Engineer: A glutamate lies amid the hydrophobic side chains of this site, on an ArsR/SmtB family transcription factor from Sphingomonas aerolata. These are the starting sequences.

Target: MGYLPPMDRERARAALAALGNATRLDMVELIAKAGDAGALPSALADAVGIPRNLLGAHLLVLEKSGIVTAERQGRNRICRIDAPTLSALAEFIEEYSRASDVRQDP

Minibinder: SSEEERRAFEELLSFVESVKESGGPGSPEGFREALSILREALKTSSKKMRIYIKLAIIILAILFIFPDFPFRPLSDILS

The two are predicted to dock like this:
Amino acid sequence: MGYLPPMDRERARAALAALGNATRLDMVELIAKAGDAGALPSALADAVGIPRNLLGAHLLVLEKSGIVTAERQGRNRICRIDAPTLSALAEFIEEYSRASDVRQDP
Amino acid sequence: SSEEERRAFEELLSFVESVKESGGPGSPEGFREALSILREALKTSSKKMRIYIKLAIIILAILFIFPDFPFRPLSDILS
């Protein structure tokens, strides 16, 4: 829990690819809304309007990207935003914006 | 409290959508202007609001990269 290394281009690309899907971005908005309480996969599937098995495939992609964690709680898994990874990606985007500004003359 | 934070999150996502509709995030200048607004908001925000603002930054980047991305704010997802 000490620190997270800065996000490199490959990690950022993978995370953006995971979020660059309409269903998965909807899921992330819902998980963020749930906050510390977290979201159940069944509730996510109902809210986005897809079968639970398809929801599970999308959730696996989000977990592998690091944006979302899913922790076992009894027979269910509770989905939460991984705040450190979200922060690292946002910071990468901020750095990209500054670099692009320097390189792109109006 | 919790309801106020939820409403604030919804307003933040509506801001991002309005920037998209104005053509803002599709240009480097529009993207940087919207990003600057969100960065300023981070300075005075609670821990939970910072998560929401960081997500808004990421969504803005997605809309900059993919201008036709079918982004839906929470009100549309939950309606």

How do they meet?

Analyst: That glutamate is the target's E29, flanked by binder F9, L13 and L74. The binder's third helix lies along target L86, A90 and I93, while binder R32, R39 and R72 pair with target D101, E94 and D26, respectively. All structures and binding changes here are computed, with no measurement to confirm them. Each mutant is compared with the template, the best design so far.

Engineer: What do I57A, R72V and P73L do?

Analyst: They are predicted to destabilize the complex severely. No reliable pose emerges, but alanine probably covers target A90 and I93 less well than isoleucine, and valine in the binder's loop cannot pair with target D26.

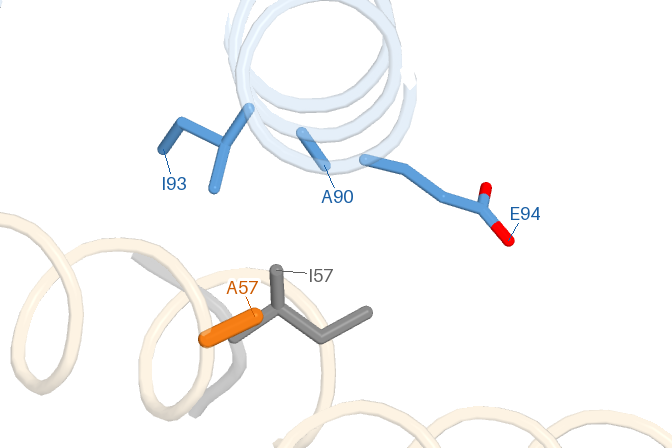
I57A near A90, I93 and E94, with the old side chain gray, the new one orange and target residues blue. Only one of the repeated predictions is pictured each time, with dashes for its possible hydrogen bonds; only those that persist from model to model count as bonds in the text.

Engineer: And L13K, F31Y, A61I and L78I?

Analyst: Predicted affinity decreases sharply, and the binder's placement is uncertain. Binder A61 sat against target I93, where a branched side chain might crowd, though any of the four could be responsible.

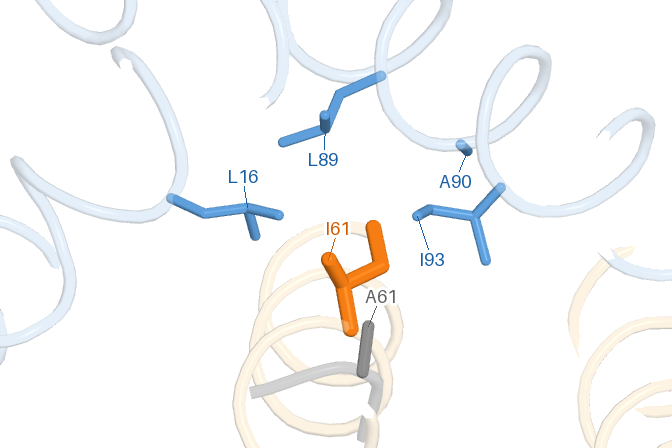
A61I with target L16, L89, A90 and I93.

Engineer: What about F9Y, I51G, F69Y and R72L?

Analyst: The set is predicted to diminish binding greatly. In the loop, Y69 adds hydrogen bonds to the backbone of target N21 and A22. However, binder Y9 loses target E29 and A32, G51 gives up A83, and L72 cannot form the D26 salt bridge. Those losses seem to outweigh the gain.

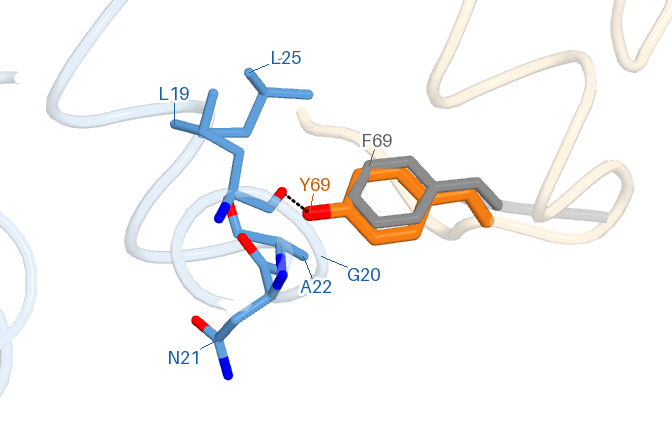
F69Y beside target L19, G20, N21, A22 and L25.

Engineer: How do L13M, L35R and L78F fare?

Analyst: They are predicted to be very damaging, with no dependable pose to explain why. In the binder's last helix, L78 rested against target L30 and K33, where a rigid ring may fit poorly.

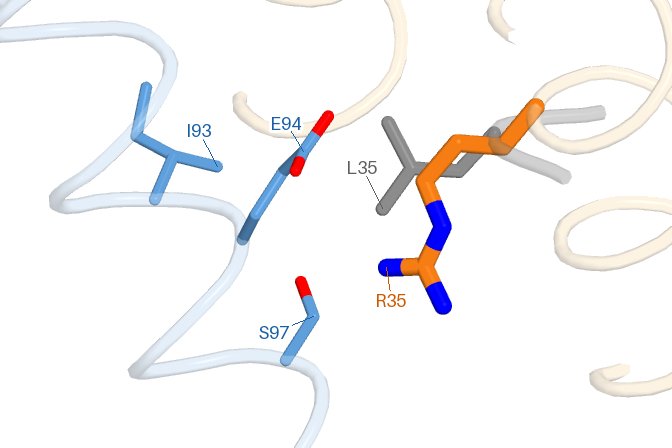
L35R near target I93, E94 and S97.

Engineer: Suppose we take R6Y, R32F, R39F and A61L.

Analyst: Predicted affinity falls steeply, and the docking is unresolved. Phenylalanines in the binder's second helix cannot replace the salt bridges to target D101 and E94, a plausible cost.

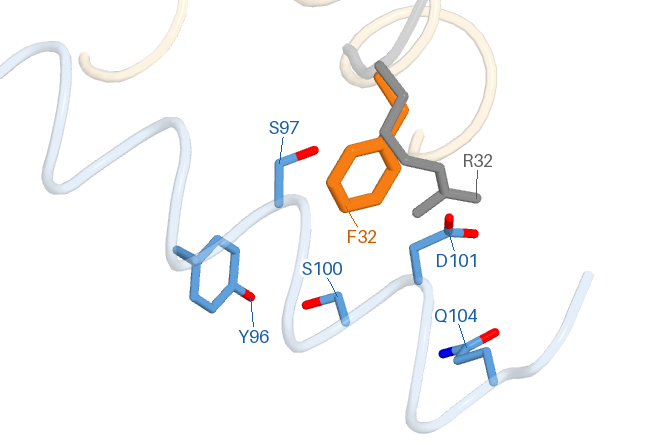
R32F with target Y96, S97, S100, D101 and Q104.

Engineer: What comes of F9L, L13M, R39H and R72I?

Analyst: They are predicted to destabilize the complex greatly. The model cannot place this mutant with confidence, but it lacks the arginines that paired with target E94 and D26, and the ring that spanned E29, A32 and K33.

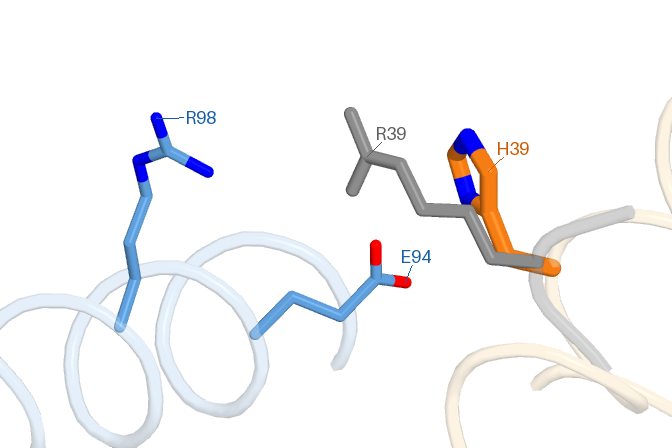
R39H near target E94 and R98.

Engineer: And Y52P, I57V and R72Y?

Analyst: These are predicted to diminish binding markedly. Binder V57 keeps target A90 and I93, but P52 loses A32 and Y72 loses D26. Proline may also distort the third helix.

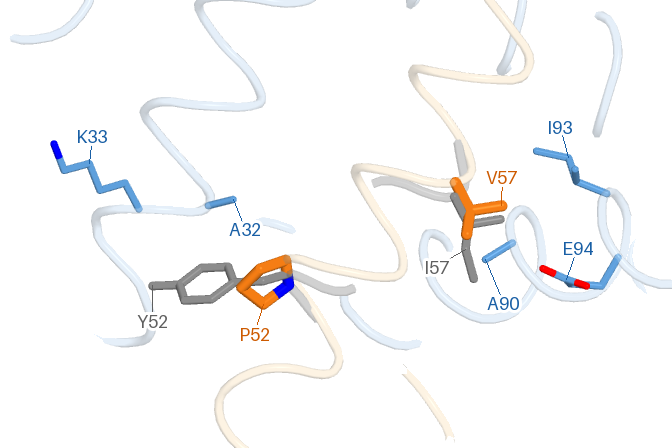
I57V and Y52P with target A32, K33, A90, I93 and E94.

Engineer: What about G26A, K48R and I57K?

Analyst: The combination is predicted to boost binding, and becomes the template. Binder K57 trades hydrophobic contact with target A90 and I93 for a salt bridge to E94. Binder L35 now meets I93, and Y52 hydrogen-bonds to the backbone of target A32. Binder A26 stays off the interface and R48 only grazes it. The charge pair may help, though it is not tested alone.

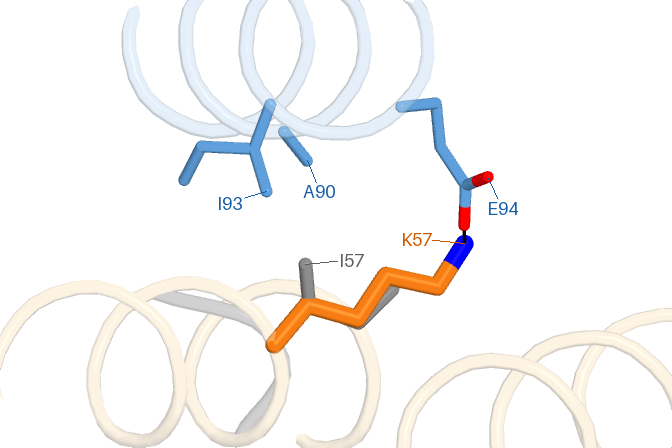
I57K beside target A90, I93 and E94.

Engineer: How does that template take V19L, E29R and I51V?

Analyst: Predicted affinity decreases substantially. The shorter V51 moves from target A83 and L86 to I81, while the binder's own positions 19 and 29 make little contact. Binder Y52 and L74 lose their hydrogen bonds to the target, suggesting a less snug fit.

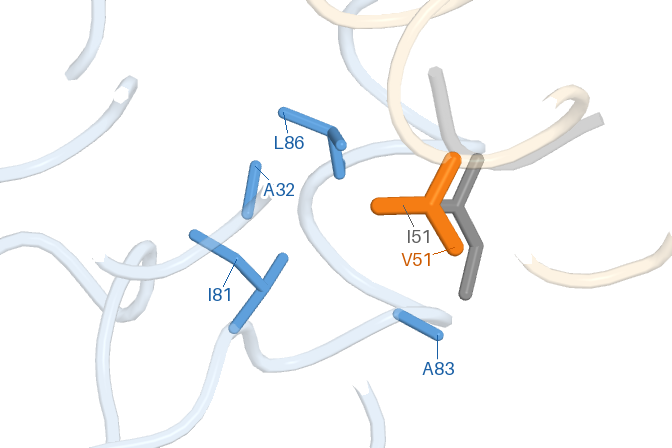
I51V among target A32, I81, A83 and L86.

Engineer: What happens with I51L, Y52D and F64Q?

Analyst: They are predicted to be highly damaging, and no trustworthy arrangement appears. Aspartate is probably too short and polar to replace binder Y52 against target A32.

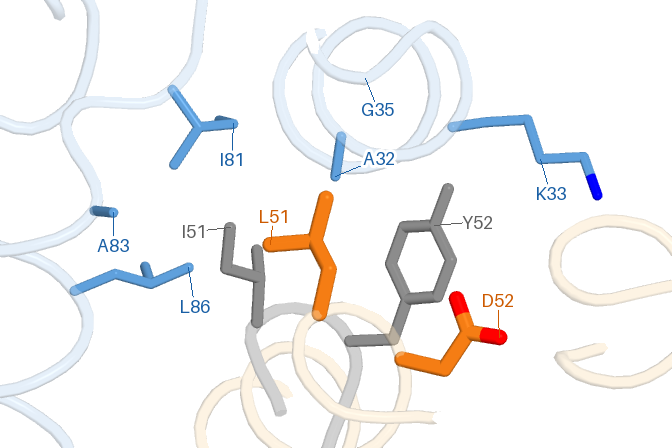
I51L and Y52D with target A32, K33, G35, I81, A83 and L86.

Engineer: And F31Y, K57R, F71H and R72K?

Analyst: Together they are predicted to diminish binding considerably. Binder R57 retains the bridge to target E94, but K72 only brushes D26, so positive charge alone may not suffice there. Binder Y52 also loses its hydrogen bond.

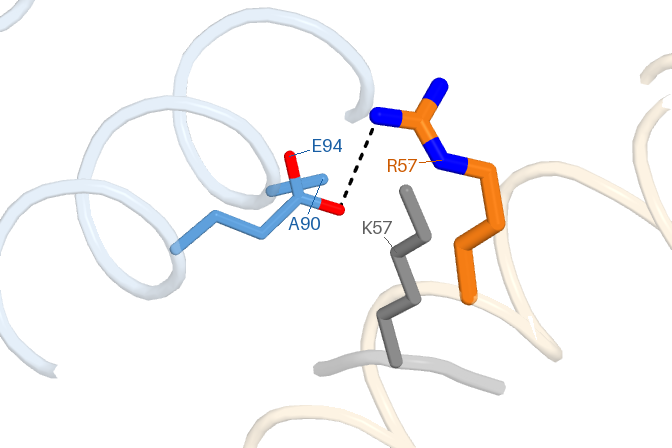
K57R near target A90 and E94.

Engineer: What do F64R, R72N and L74I do?

Analyst: Predicted affinity drops a long way. Binder N72 leaves target D26, and I74 loses the leucine's hold on E29, L30 and K33, including a backbone hydrogen bond. This end of the binder appears to lift away.

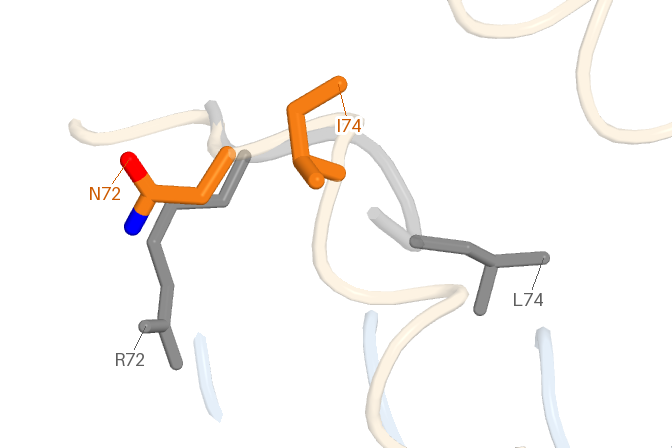
L74I and R72N, with the old binder laid onto the new pose.

Engineer: How about R6A, L13K and L55I?

Analyst: They are predicted to destabilize the complex strongly. Binder I55 still meets target V28 and L86, but in the first helix A6 loses K33 and K13 forms no bridge with E29. Binder F9 and Y52 also lose interactions with target A32, hinting at looser seating.

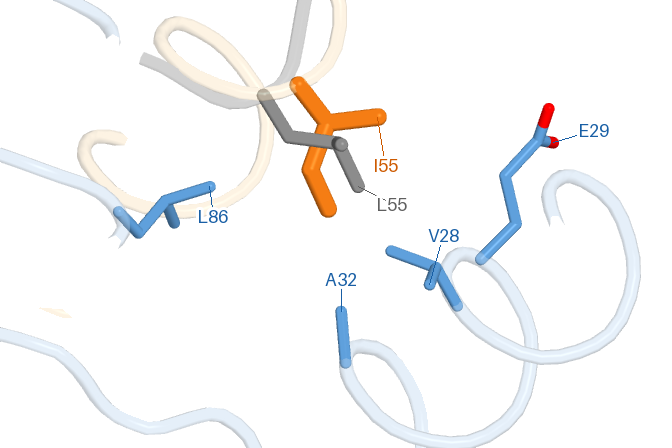
L55I with target V28, E29, A32 and L86.

Engineer: And F69Q, F71G and R72N?

Analyst: This set is predicted to be severely damaging. All three loop positions lose touch with the target, and the pose shifts. Glutamine presumably cannot mimic the flat ring lying over target G20, N21, A22 and L25, and the D26 bridge goes too.

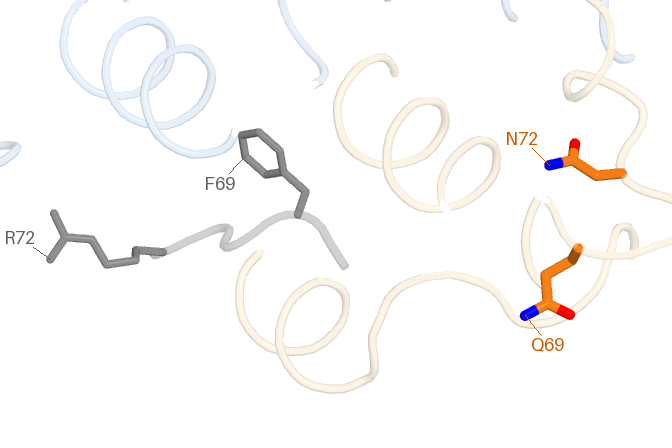
F69Q and R72N, with the old binder laid onto the new pose.

Engineer: What about P28Y, Y52F and K57R?

Analyst: Predicted affinity decreases dramatically, leaving the pose in doubt. Binder F52 lacks the hydroxyl that probably bonded to target A32, though replacing proline in the second helix could also matter.

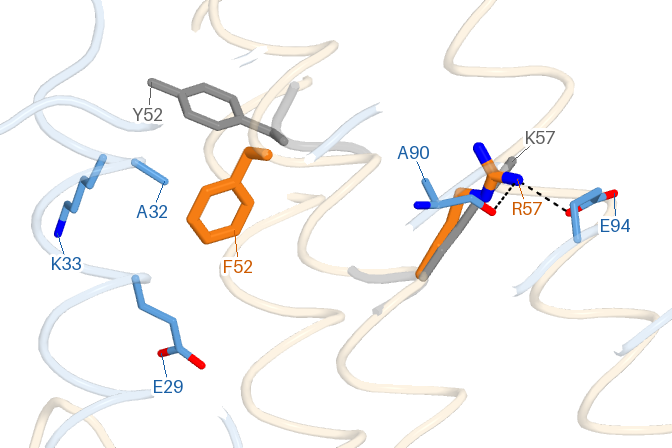
K57R and Y52F with target E29, A32, K33, A90 and E94.

Engineer: What comes of R6N, E17A, L42R and K54D?

Analyst: They are predicted to stabilize the complex, and all four enter the template. Binder N6 keeps contact with target K33 without arginine's like charge, and E17A removes an acid that could approach target E29. Binder D54 still lies against target L86, S87 and A90, despite losing a hydrogen bond to S87, which R42 lightly touches. Reduced repulsion is plausible, but credit cannot be divided.

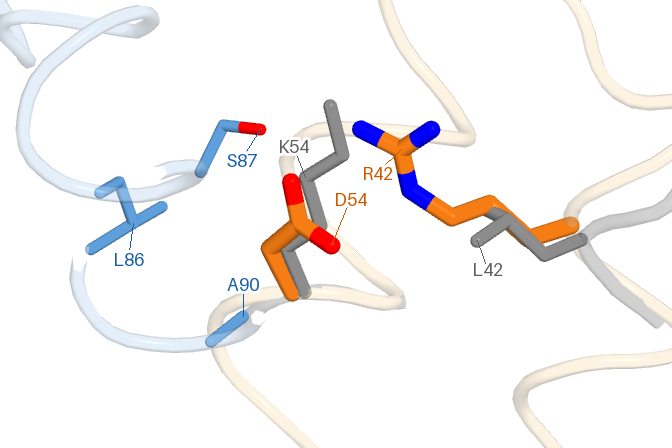
K54D and L42R near target L86, S87 and A90.

Engineer: And F9H, R42M, R48W and A61R?

Analyst: They are predicted to diminish binding, so the template stays. Binder H9 hydrogen-bonds to the backbone of target E29, W48 bonds to D36, and R61 reaches L16. Binder L35, however, loses target I93. Placing polar groups against hydrophobic surface may cost more than the new contacts return.

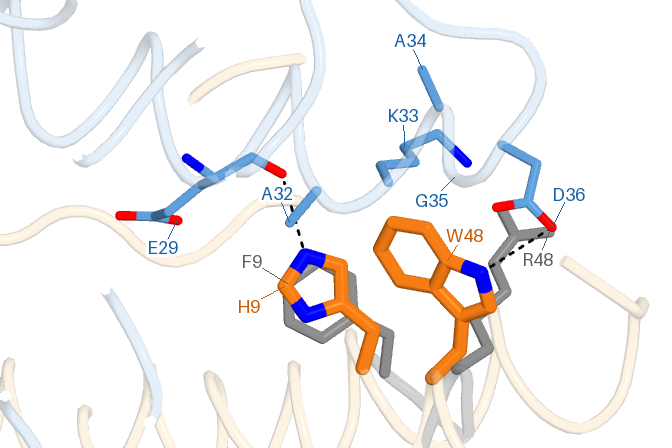
F9H and R48W with target E29, A32, K33, A34, G35 and D36.

Engineer: Which design is best overall?

Analyst: The one carrying R6N, E17A, G26A, L42R, K48R, K54D and I57K. Its modelled interface is confident, and its predicted affinity is far above the starting design's.

Final sequence: SSEEENRAFEELLSFVASVKESGGPASPEGFREALSILREARKTSSKRMRIYIDLAKIILAILFIFPDFPFRPLSDILS

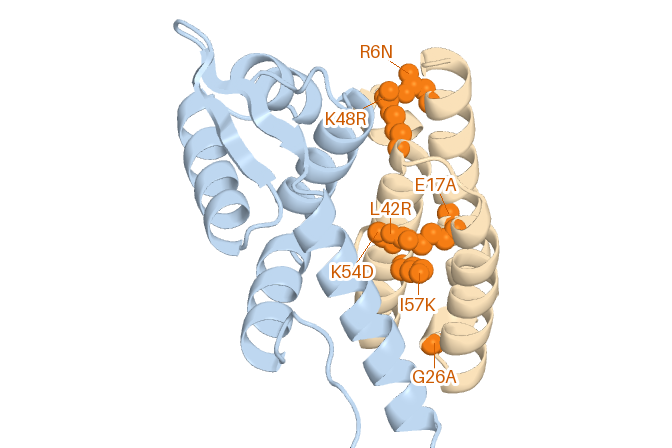
The final complex, target pale blue and binder pale orange, with side chains changed from the start as orange spheres.

Engineer: So what does this target want?

Analyst: The predictions favor a hydrophobic third helix, with binder I51, L55, I58, I59, I62 and a small A61 covering the surface from target L19 to I93. They favor phenylalanine at binder 9 and 69, tyrosine at 52 for the backbone of target A32, and L74, I77 and L78 around target L30. At the rim, binder R32, R39, K57 and R72 match the target's acids, while a neutral residue at 6 suits target K33.

Since substitutions always come in groups, the cautions are inferences. The predictions argue against replacing binder R72, even with lysine, altering F9 or Y52, enlarging A61, or giving up established packing for an extra hydrogen bond.